# Changing a nanobody against a Rachicladosporium EthD domain-containing protein

Target sequence: MTNLELKDPKVSAPNSSSDGKIGQGLLKRRAGTSHEAFRQYYIEHHGPVALPWCFAMNVKYYAQIHKPLRWANDAVREKYSQTTDLEQWDAVAKMLFPINFDFAEWFASSSVGKRYFQDVILPDERRFLLSNAMEHLQGVDAGSVVGDRVVLIADGKAAVDFQQWEKLFDATE

Starting nanobody sequence: QVQLVESGGGLVQAGGSLRLSCAASGFLFFPFYMYWYRQAPGKEREWVAAISLVDGSTEYADSVKGRFTISRDNAKNTVYLQMNSLKPEDTAVYYCYVNSFGQYWGQGTQVTVSA

Modelled complex:
């Protein structure tokens, strides 16, 4: 199984529903890296790194949307055109959370989730995302951005091998 | 639902102090930062302060450095803006803002500083 198979368009993107809500954010690459190096690292390394943490939050769908990025339609473009230039962004993280999910409550109550984020997720993000965290992430409406989609979790199941990181997460308990 | 609720605004004389609060809940993903912005009459909304919810580090606009302090309550998802040595030019509606898997603004709280 290769990463090219992870781009299979047969996996439908979910919508927000009574079973969950979509969160979506634009991401900006670390200064001094090429778009291709960013894409490869985000897909092949950071994606799998994030999976145990996503499963702990009960995320049922996780996809990355890669360049070329475009707004989904004219209404969306009009909404964002004065504040957001998609050419300055490199990818989108898109996740389906439980409908009543409250991140602050989950993070406060999960010592393993907090430790894995601090020791694994955050350091890995700093390797490939712009180091100024105030500038490397911007939330956007669900479904607002289209591009080259790579699915990492579908229907509550991993679409990529993440065994190394699953073992690390389990050992963090 | 995401909720951002500001409180603590009011009328105060120049040189006085106010403490604003922003309680945040319902986020789908970790809001790494919480922000204060303000908007004076006839002006564009401007950034005032930010605090990292990861490590507690803070940043301030030059116009408020040394007078304003942003802080957080570790037991709650609440941030504060302590405003000291207030000036008439600090008069504005103050907004809490979070940029996570969505952009969320509070309704704002009015701060009025009389000469």
């Amino acid at each position: 199984m290769t990463n090219l198979e992870l781009k299979d368009p047969k996996v439908s993107a979910p919508n927000s529903s009574s079973d969950g809500k979509i969160g979506q954010g634009l991401l900006k690459r670390r200064a001094g890296t090429s778009h291709e190096a960013f894409r490869q690292y985000y897909i092949e390394h950071h994606g799998p790194v994030a999976l145990p943490w996503c499963f702990a939050m009960n995320v049922k769908y996780y996809a990355q949307i890669h360049k070329p990025l475009r707004w989904a339609n004219d209404a969306v473009r009009e909404k964002y055109s004065q504040t957001t230039d998609l050419e300055q962004w490199d990818a989108v993280a898109k996740m389906l959370f439980p409908i009543n999910f409250d991140f602050a409550e989950w993070f406060a109550s999960s010592s393993v989730g907090k430790r894995y984020f601090q020791d694994v997720i955050l350091p890995d993000e700093r390797r490939f995302l712009l180091s100024n965290a105030m500038e490397h992430l911007q939330g956007v409406d669900a479904g607002s951005v289209v591009g080259d989609r790579v699915v990492l979790i579908a229907d509550g199941k991993a679409a990529v091998d993440f065994q190394q990181w699953e073992k690390l997460f389990d050992a963090t308990e | 639902q995401v909720q951002l609720v500001e409180s603590g605004g009011g009328l105060v004389q120049a040189g006085g102090s106010l403490r604003l609060s922003c309680a945040a809940s319902g986020f789908l993903f970790f809001p790494f930062y919480m922000y204060w912005y303000r908007q004076a009459p006839g002006k564009e909304r401007e950034w005032v302060a930010a605090i990292s919810l990861v490590d507690g580090s803070t940043e301030y606009a030059d116009s408020v450095k040394g007078r304003f302090t942003i802080s957080r309550d570790n037991a709650k998802n609440t941030v504060y803006l302590q405003m000291n040595s207030l000036k008439p030019e600090d008069t504005a509606v103050y907004y809490c803002y979070v940029n996570s898997f969505g952009q969320y603004w509070g309704q704002g709280t009015q701060v009025t500083v009389s000469a």

The site on this EthD domain-containing protein combined strand residues, including K21 to G25, F97 and L137 to G139, with helical residues such as W53, F103, F107, F117 and M134. Loop residues F101, D102 and V140 also contributed. Both chains are numbered sequentially, without an antibody numbering scheme.

All structures and binding effects described here were computed, and none was measured in an experiment. Each step altered the working design, the best one up to that point, and was compared with it. The starting nanobody could not be placed on the target with confidence.

## Step 1: F27H

Predicted binding was essentially unchanged by F27H, in the binder's CDR1. The histidine lay against target N100 and F101 and hydrogen-bonded to their backbone, which a phenylalanine side chain cannot do. These contacts brought no clear advantage, and the original offered no reliable pose for comparison. F27 stayed.

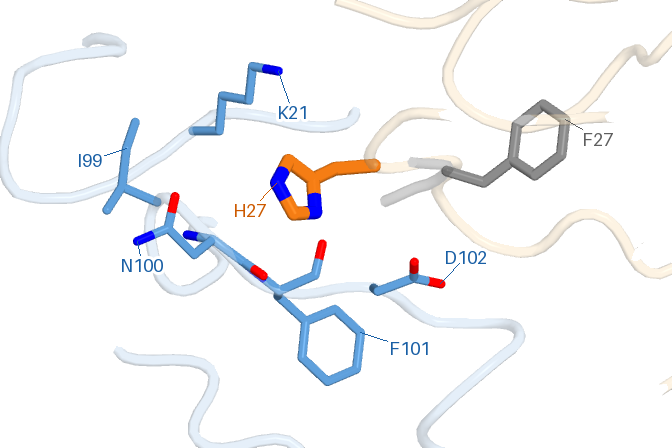
F27H near target K21, N100 and F101, with the old side chain in gray, the new one in orange and target residues in blue. Each close-up shows one of several predicted models, with close polar atoms joined by dashes; the discussion ignores those that don't recur across predictions.

## Step 2: F29A

F29A, also in CDR1, was predicted to strengthen binding. The nanobody now had a credible position on the target, with its A29 resting against target F97. The starting loop was crowded with aromatic residues, and trimming one ring to a methyl group may have let it settle against the surface. This variant became the working design.

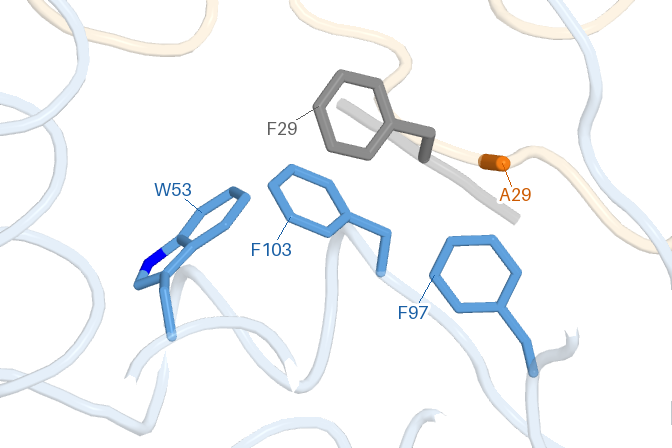
F29A with target W53, F97 and F103.

## Step 3: F27T/S100P

Together, F27T in CDR1 and S100P in CDR3 were predicted to be severely damaging. Binder F27 had leaned on target K21 and F97, while the backbone of binder S100 had hydrogen-bonded to that of target G139. The variant had no dependable pose. Threonine offers less nonpolar surface than phenylalanine, and proline restricts the backbone and lacks an amide hydrogen, so either could have been responsible. Neither was kept.

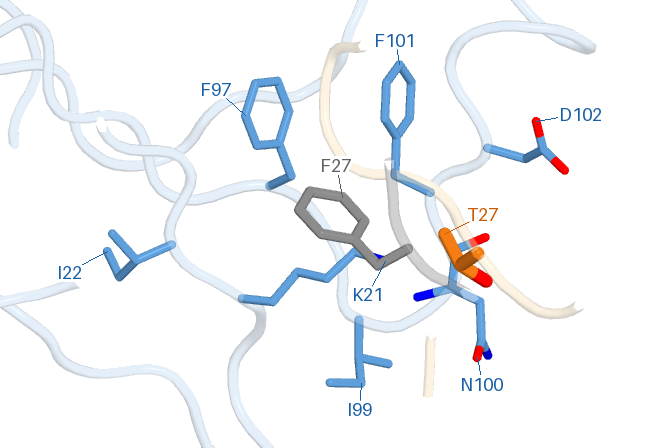
F27T with nearby target residues, including K21, I22 and F97.

## Step 4: N99L/G102T

The CDR3 pair N99L/G102T underperformed by a wide margin in silico. Binder N99 had formed hydrogen bonds to the backbone of target L137 and G139, and binder G102 had grazed target Q24, G139 and V140. Afterwards, the binder's placement was uncertain. Leucine cannot replace those side-chain hydrogen bonds, and threonine adds bulk where glycine had none. The two effects could not be separated, and both changes were dropped.

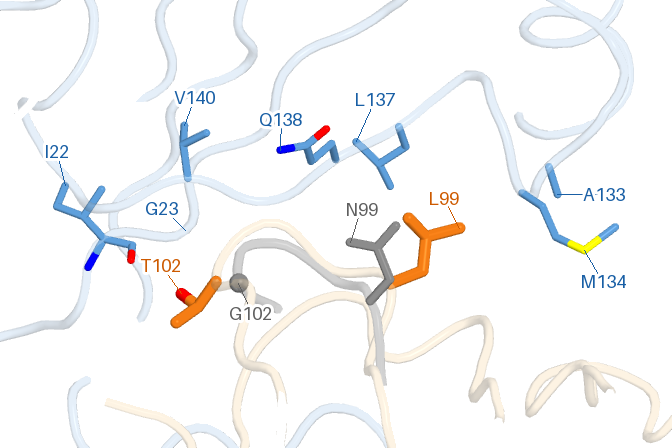
N99L/G102T with target residues including G23, L137, Q138 and V140.

## Step 5: F32L

F32L was predicted to weaken binding. The CDR1 phenylalanine had sat against an aromatic cluster of target W53, F103 and F117, whereas the leucine variant could not be positioned reliably. Leucine is also hydrophobic, so the result suggested that the ring's size or flat shape mattered. F32 was retained.

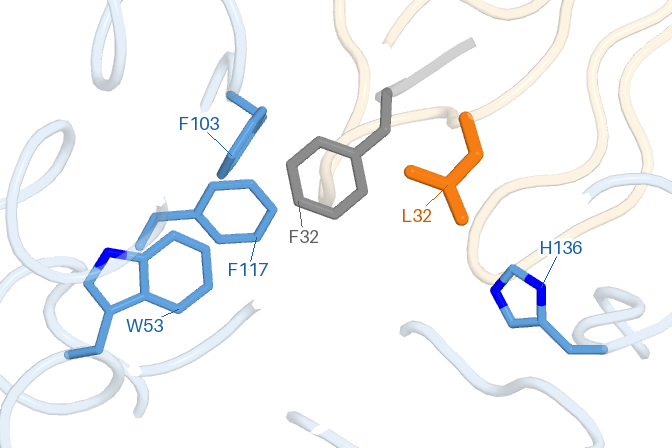
F32L with target W53, F103, F117 and H136.

## Step 6: S100A

Predicted binding was reduced by S100A. The backbone of binder S100 had been hydrogen-bonded to target G139, and with alanine no convincing pose emerged. Alanine can make the same backbone bond, so that contact did not explain the result. The serine hydroxyl may have helped shape CDR3, and the working design kept it.

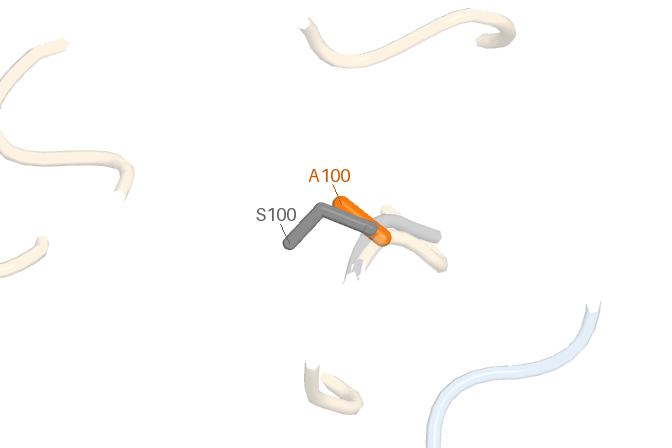
S100A, with no target residue close enough to be drawn.

## Step 7: Y33R/F101T

Y33R in CDR1 and F101T in CDR3 were jointly predicted to be highly advantageous. Binder Y33 had touched target A133, whereas R33 lay against target M134. Binder F101 had covered target G23, Q24, G25, M95, F97 and L137, while the smaller T101 only brushed target G23, Q24, G139 and V140.

CDR1 contacts shifted too. Binder F27 gained contact with target I22 and G23, and binder L28 formed a backbone-to-backbone hydrogen bond with target F103. Binder F30 left target W53, M57 and M95. Removing the bulky CDR3 ring may have allowed this rearrangement, while arginine's long aliphatic stem may have suited the methionine. Neither change was tested alone, so the credit belonged to the pair, and both were carried forward.

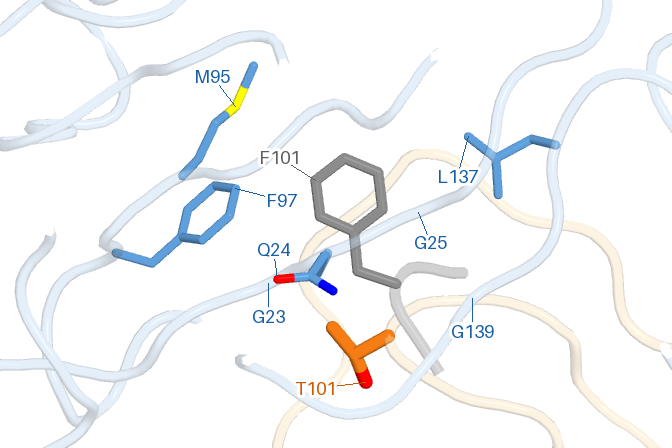
F101T with target G23, Q24, G25, M95, F97, L137 and G139.

## Step 8: S100D

S100D was predicted to be harmful. Binder S100 now made only light contact with target L137 and G139, and aspartate kept just the touch on G139. In CDR1, F30 returned to target W53, M57 and M95, but F27 lost target G23, A29 lost target F101, and L28 lost its backbone hydrogen bond to target F103. A larger, charged residue in CDR3 thus appeared to undo part of the recent rearrangement in another loop. It was not adopted.

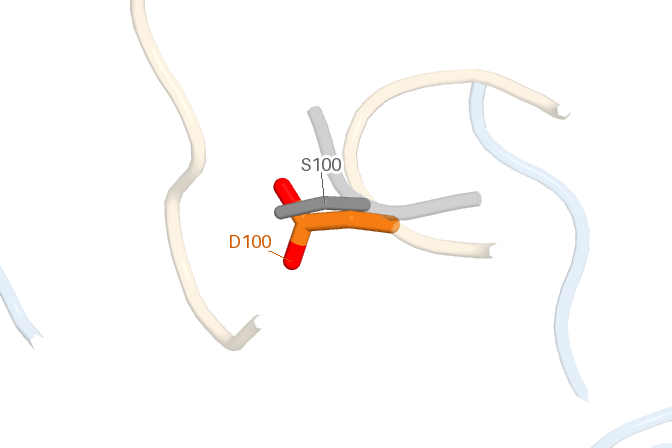
S100D, which has no target residue near enough to show.

## Step 9: F32Y

F32Y was predicted to weaken binding greatly. In the working design, binder F32 rested against target F103, but with tyrosine the complex could no longer be modelled confidently. The only addition was a hydroxyl at the ring's tip, which may have lacked room or a hydrogen-bonding partner. Aromatic character alone did not seem sufficient, and phenylalanine remained.

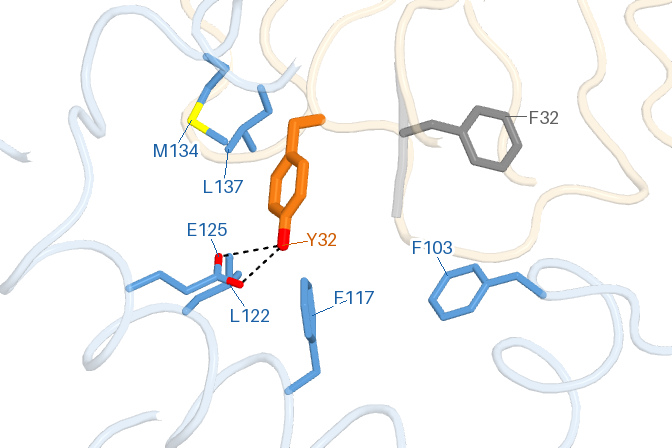
F32Y with target residues including F103, F117, L122 and E125.

## Step 10: S100I

With S100I, predicted binding was sharply reduced, and the change was discarded. The binder serine's light contacts with target L137 and G139 gave way to an uncertain pose. Such slight contacts explained little. Since alanine, aspartate and isoleucine had all fared worse, the loop plausibly needed a residue that was small, polar and uncharged.

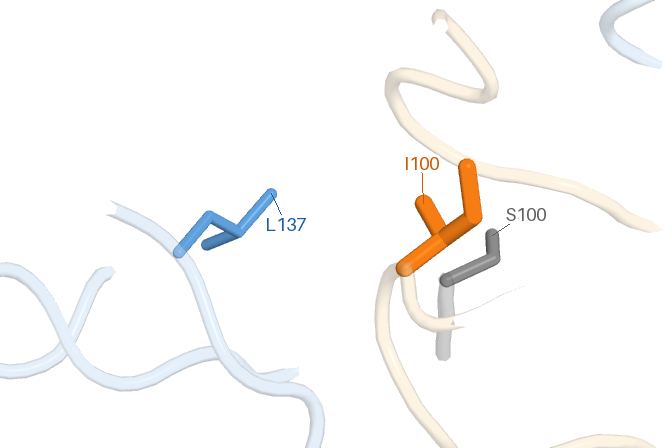
S100I beside target L137.

## Step 11: L53P

L53P, in CDR2, heavily underperformed the working design in silico. Binder L53 had only skimmed target F107, yet the proline variant had no trustworthy placement. Losing so marginal a contact seemed an unlikely cause, and proline's constrained backbone may instead have distorted the loop. The change was set aside.

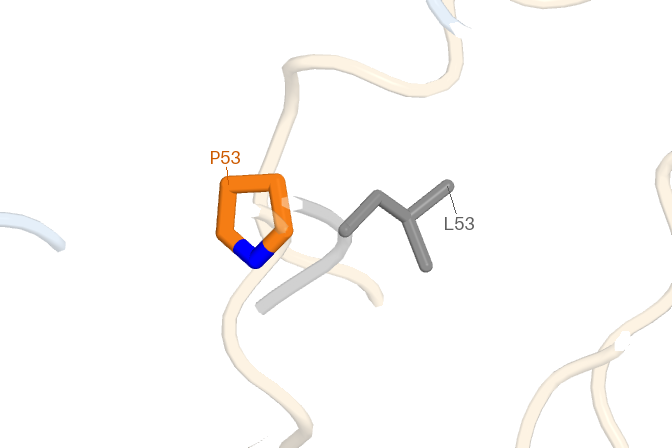
L53P laid onto the earlier design's pose, with no target residue close enough to be drawn.

## Step 12: T101S

The CDR3 change T101S was predicted to be damaging. Serine kept light contacts with target G23, Q24 and V140 but lost threonine's contact with target G139. Binder L28 also lost its backbone hydrogen bond to target F103, and binder A29 parted from target F101. Threonine's extra methyl group may have steadied CDR3 and, indirectly, the seating of CDR1. T101 stayed.

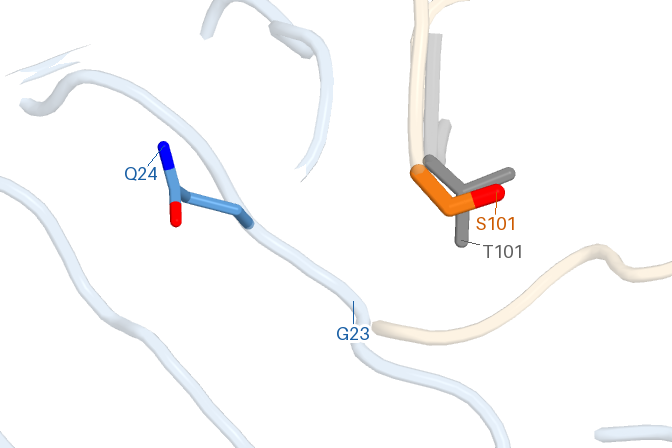
T101S with target G23 and Q24.

## Step 13: P31F

P31F was predicted to be very harmful. The CDR1 proline had nestled against target W53, F103 and F117, and the phenylalanine variant lacked a reliable pose. Although an aromatic residue might seem suited to those neighbours, the larger ring may not have fitted, or the loop may have needed proline's rigidity. P31 was preserved.

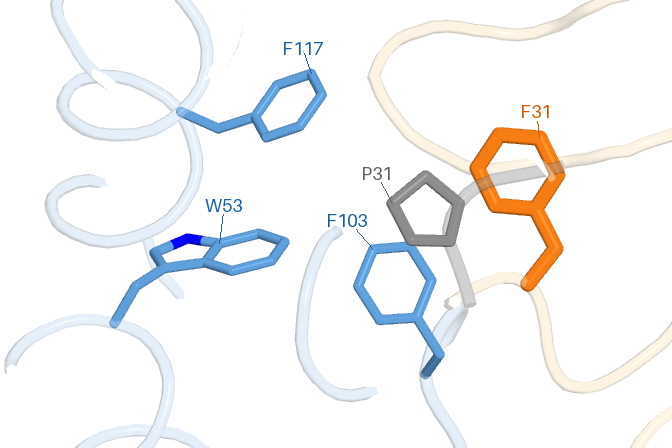
P31F with target W53, F103 and F117.

## Step 14: L53V

L53V was predicted to strengthen binding substantially. Where the binder's leucine had grazed target F107, valine sat against target F103 and A104, although binder P31 lost contact with target F117. The shorter, branched side chain probably fitted this nonpolar helical surface more closely, without the backbone restriction that proline had imposed. V53 joined the working design.

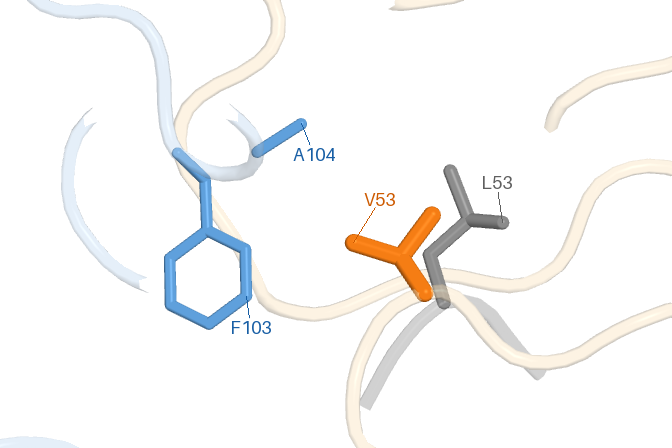
L53V with target F103 and A104.

## Step 15: F32N

Predicted binding was reduced with F32N. Binder F32 had lain against target F103, whereas asparagine made no persistent contact with the target. A small polar amide was probably a poor substitute for a nonpolar ring here. As with leucine and tyrosine, the change was not kept.

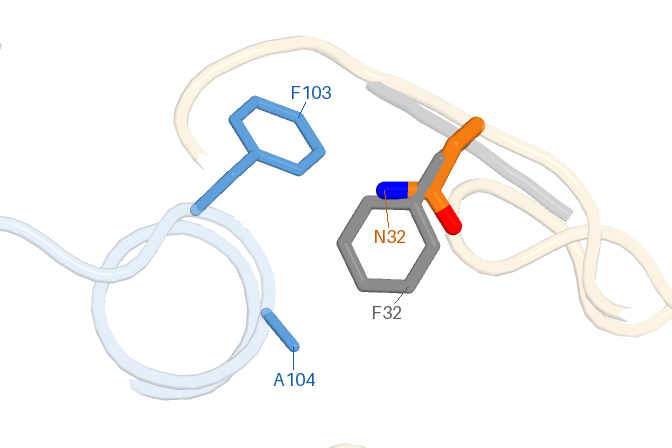
F32N with target F103 and A104.

## The resulting design

The best design overall carried F29A/Y33R/L53V/F101T. It far outperformed the starting nanobody in silico and had a confidently predicted interface.

Final nanobody sequence: QVQLVESGGGLVQAGGSLRLSCAASGFLAFPFRMYWYRQAPGKEREWVAAISVVDGSTEYADSVKGRFTISRDNAKNTVYLQMNSLKPEDTAVYYCYVNSTGQYWGQGTQVTVSA

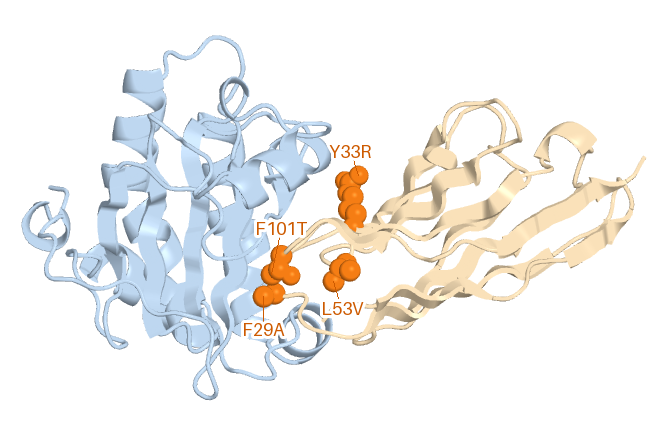
The whole final complex, with the target in pale blue, the binder in pale orange and side chains that differ from the start as orange spheres.

## What this target wants from a binder

The predictions favored a largely nonpolar interface led by CDR1. Binder F27, A29 and F30 shared target F97, with F27 and F30 also covering the target's K21 to Q24 stretch. Target F103 was a hub, touched by binder P31, F32, V53 and V54 and hydrogen-bonded through its backbone to binder L28. Binder V54 also reached target F107 and F117, while binder R33 and Y35 met target M134.

Polar contacts complemented this surface. Binder N99 hydrogen-bonded to the backbone of target L137 and G139, binder Q103 lay against target Q138, and framework N77 hydrogen-bonded to target D102. Several of these binder positions, including 28, 30, 35, 54 and 77, were never varied, so their preferences remained untested.

On the binder, the predictions favored small alanine at 29, proline at 31, phenylalanine at 32, compact valine at 53 and serine at 100. Arginine at 33 and threonine at 101 were favored as a pair, with threonine preferred to serine. They argued against a bulky ring at 31, proline at 53, every tested replacement of F32 or S100, and the pairs F27T/S100P and N99L/G102T. Overall, predicted binding benefited from side chains that seemed to let the loops sit together on the target, even when that meant a smaller residue.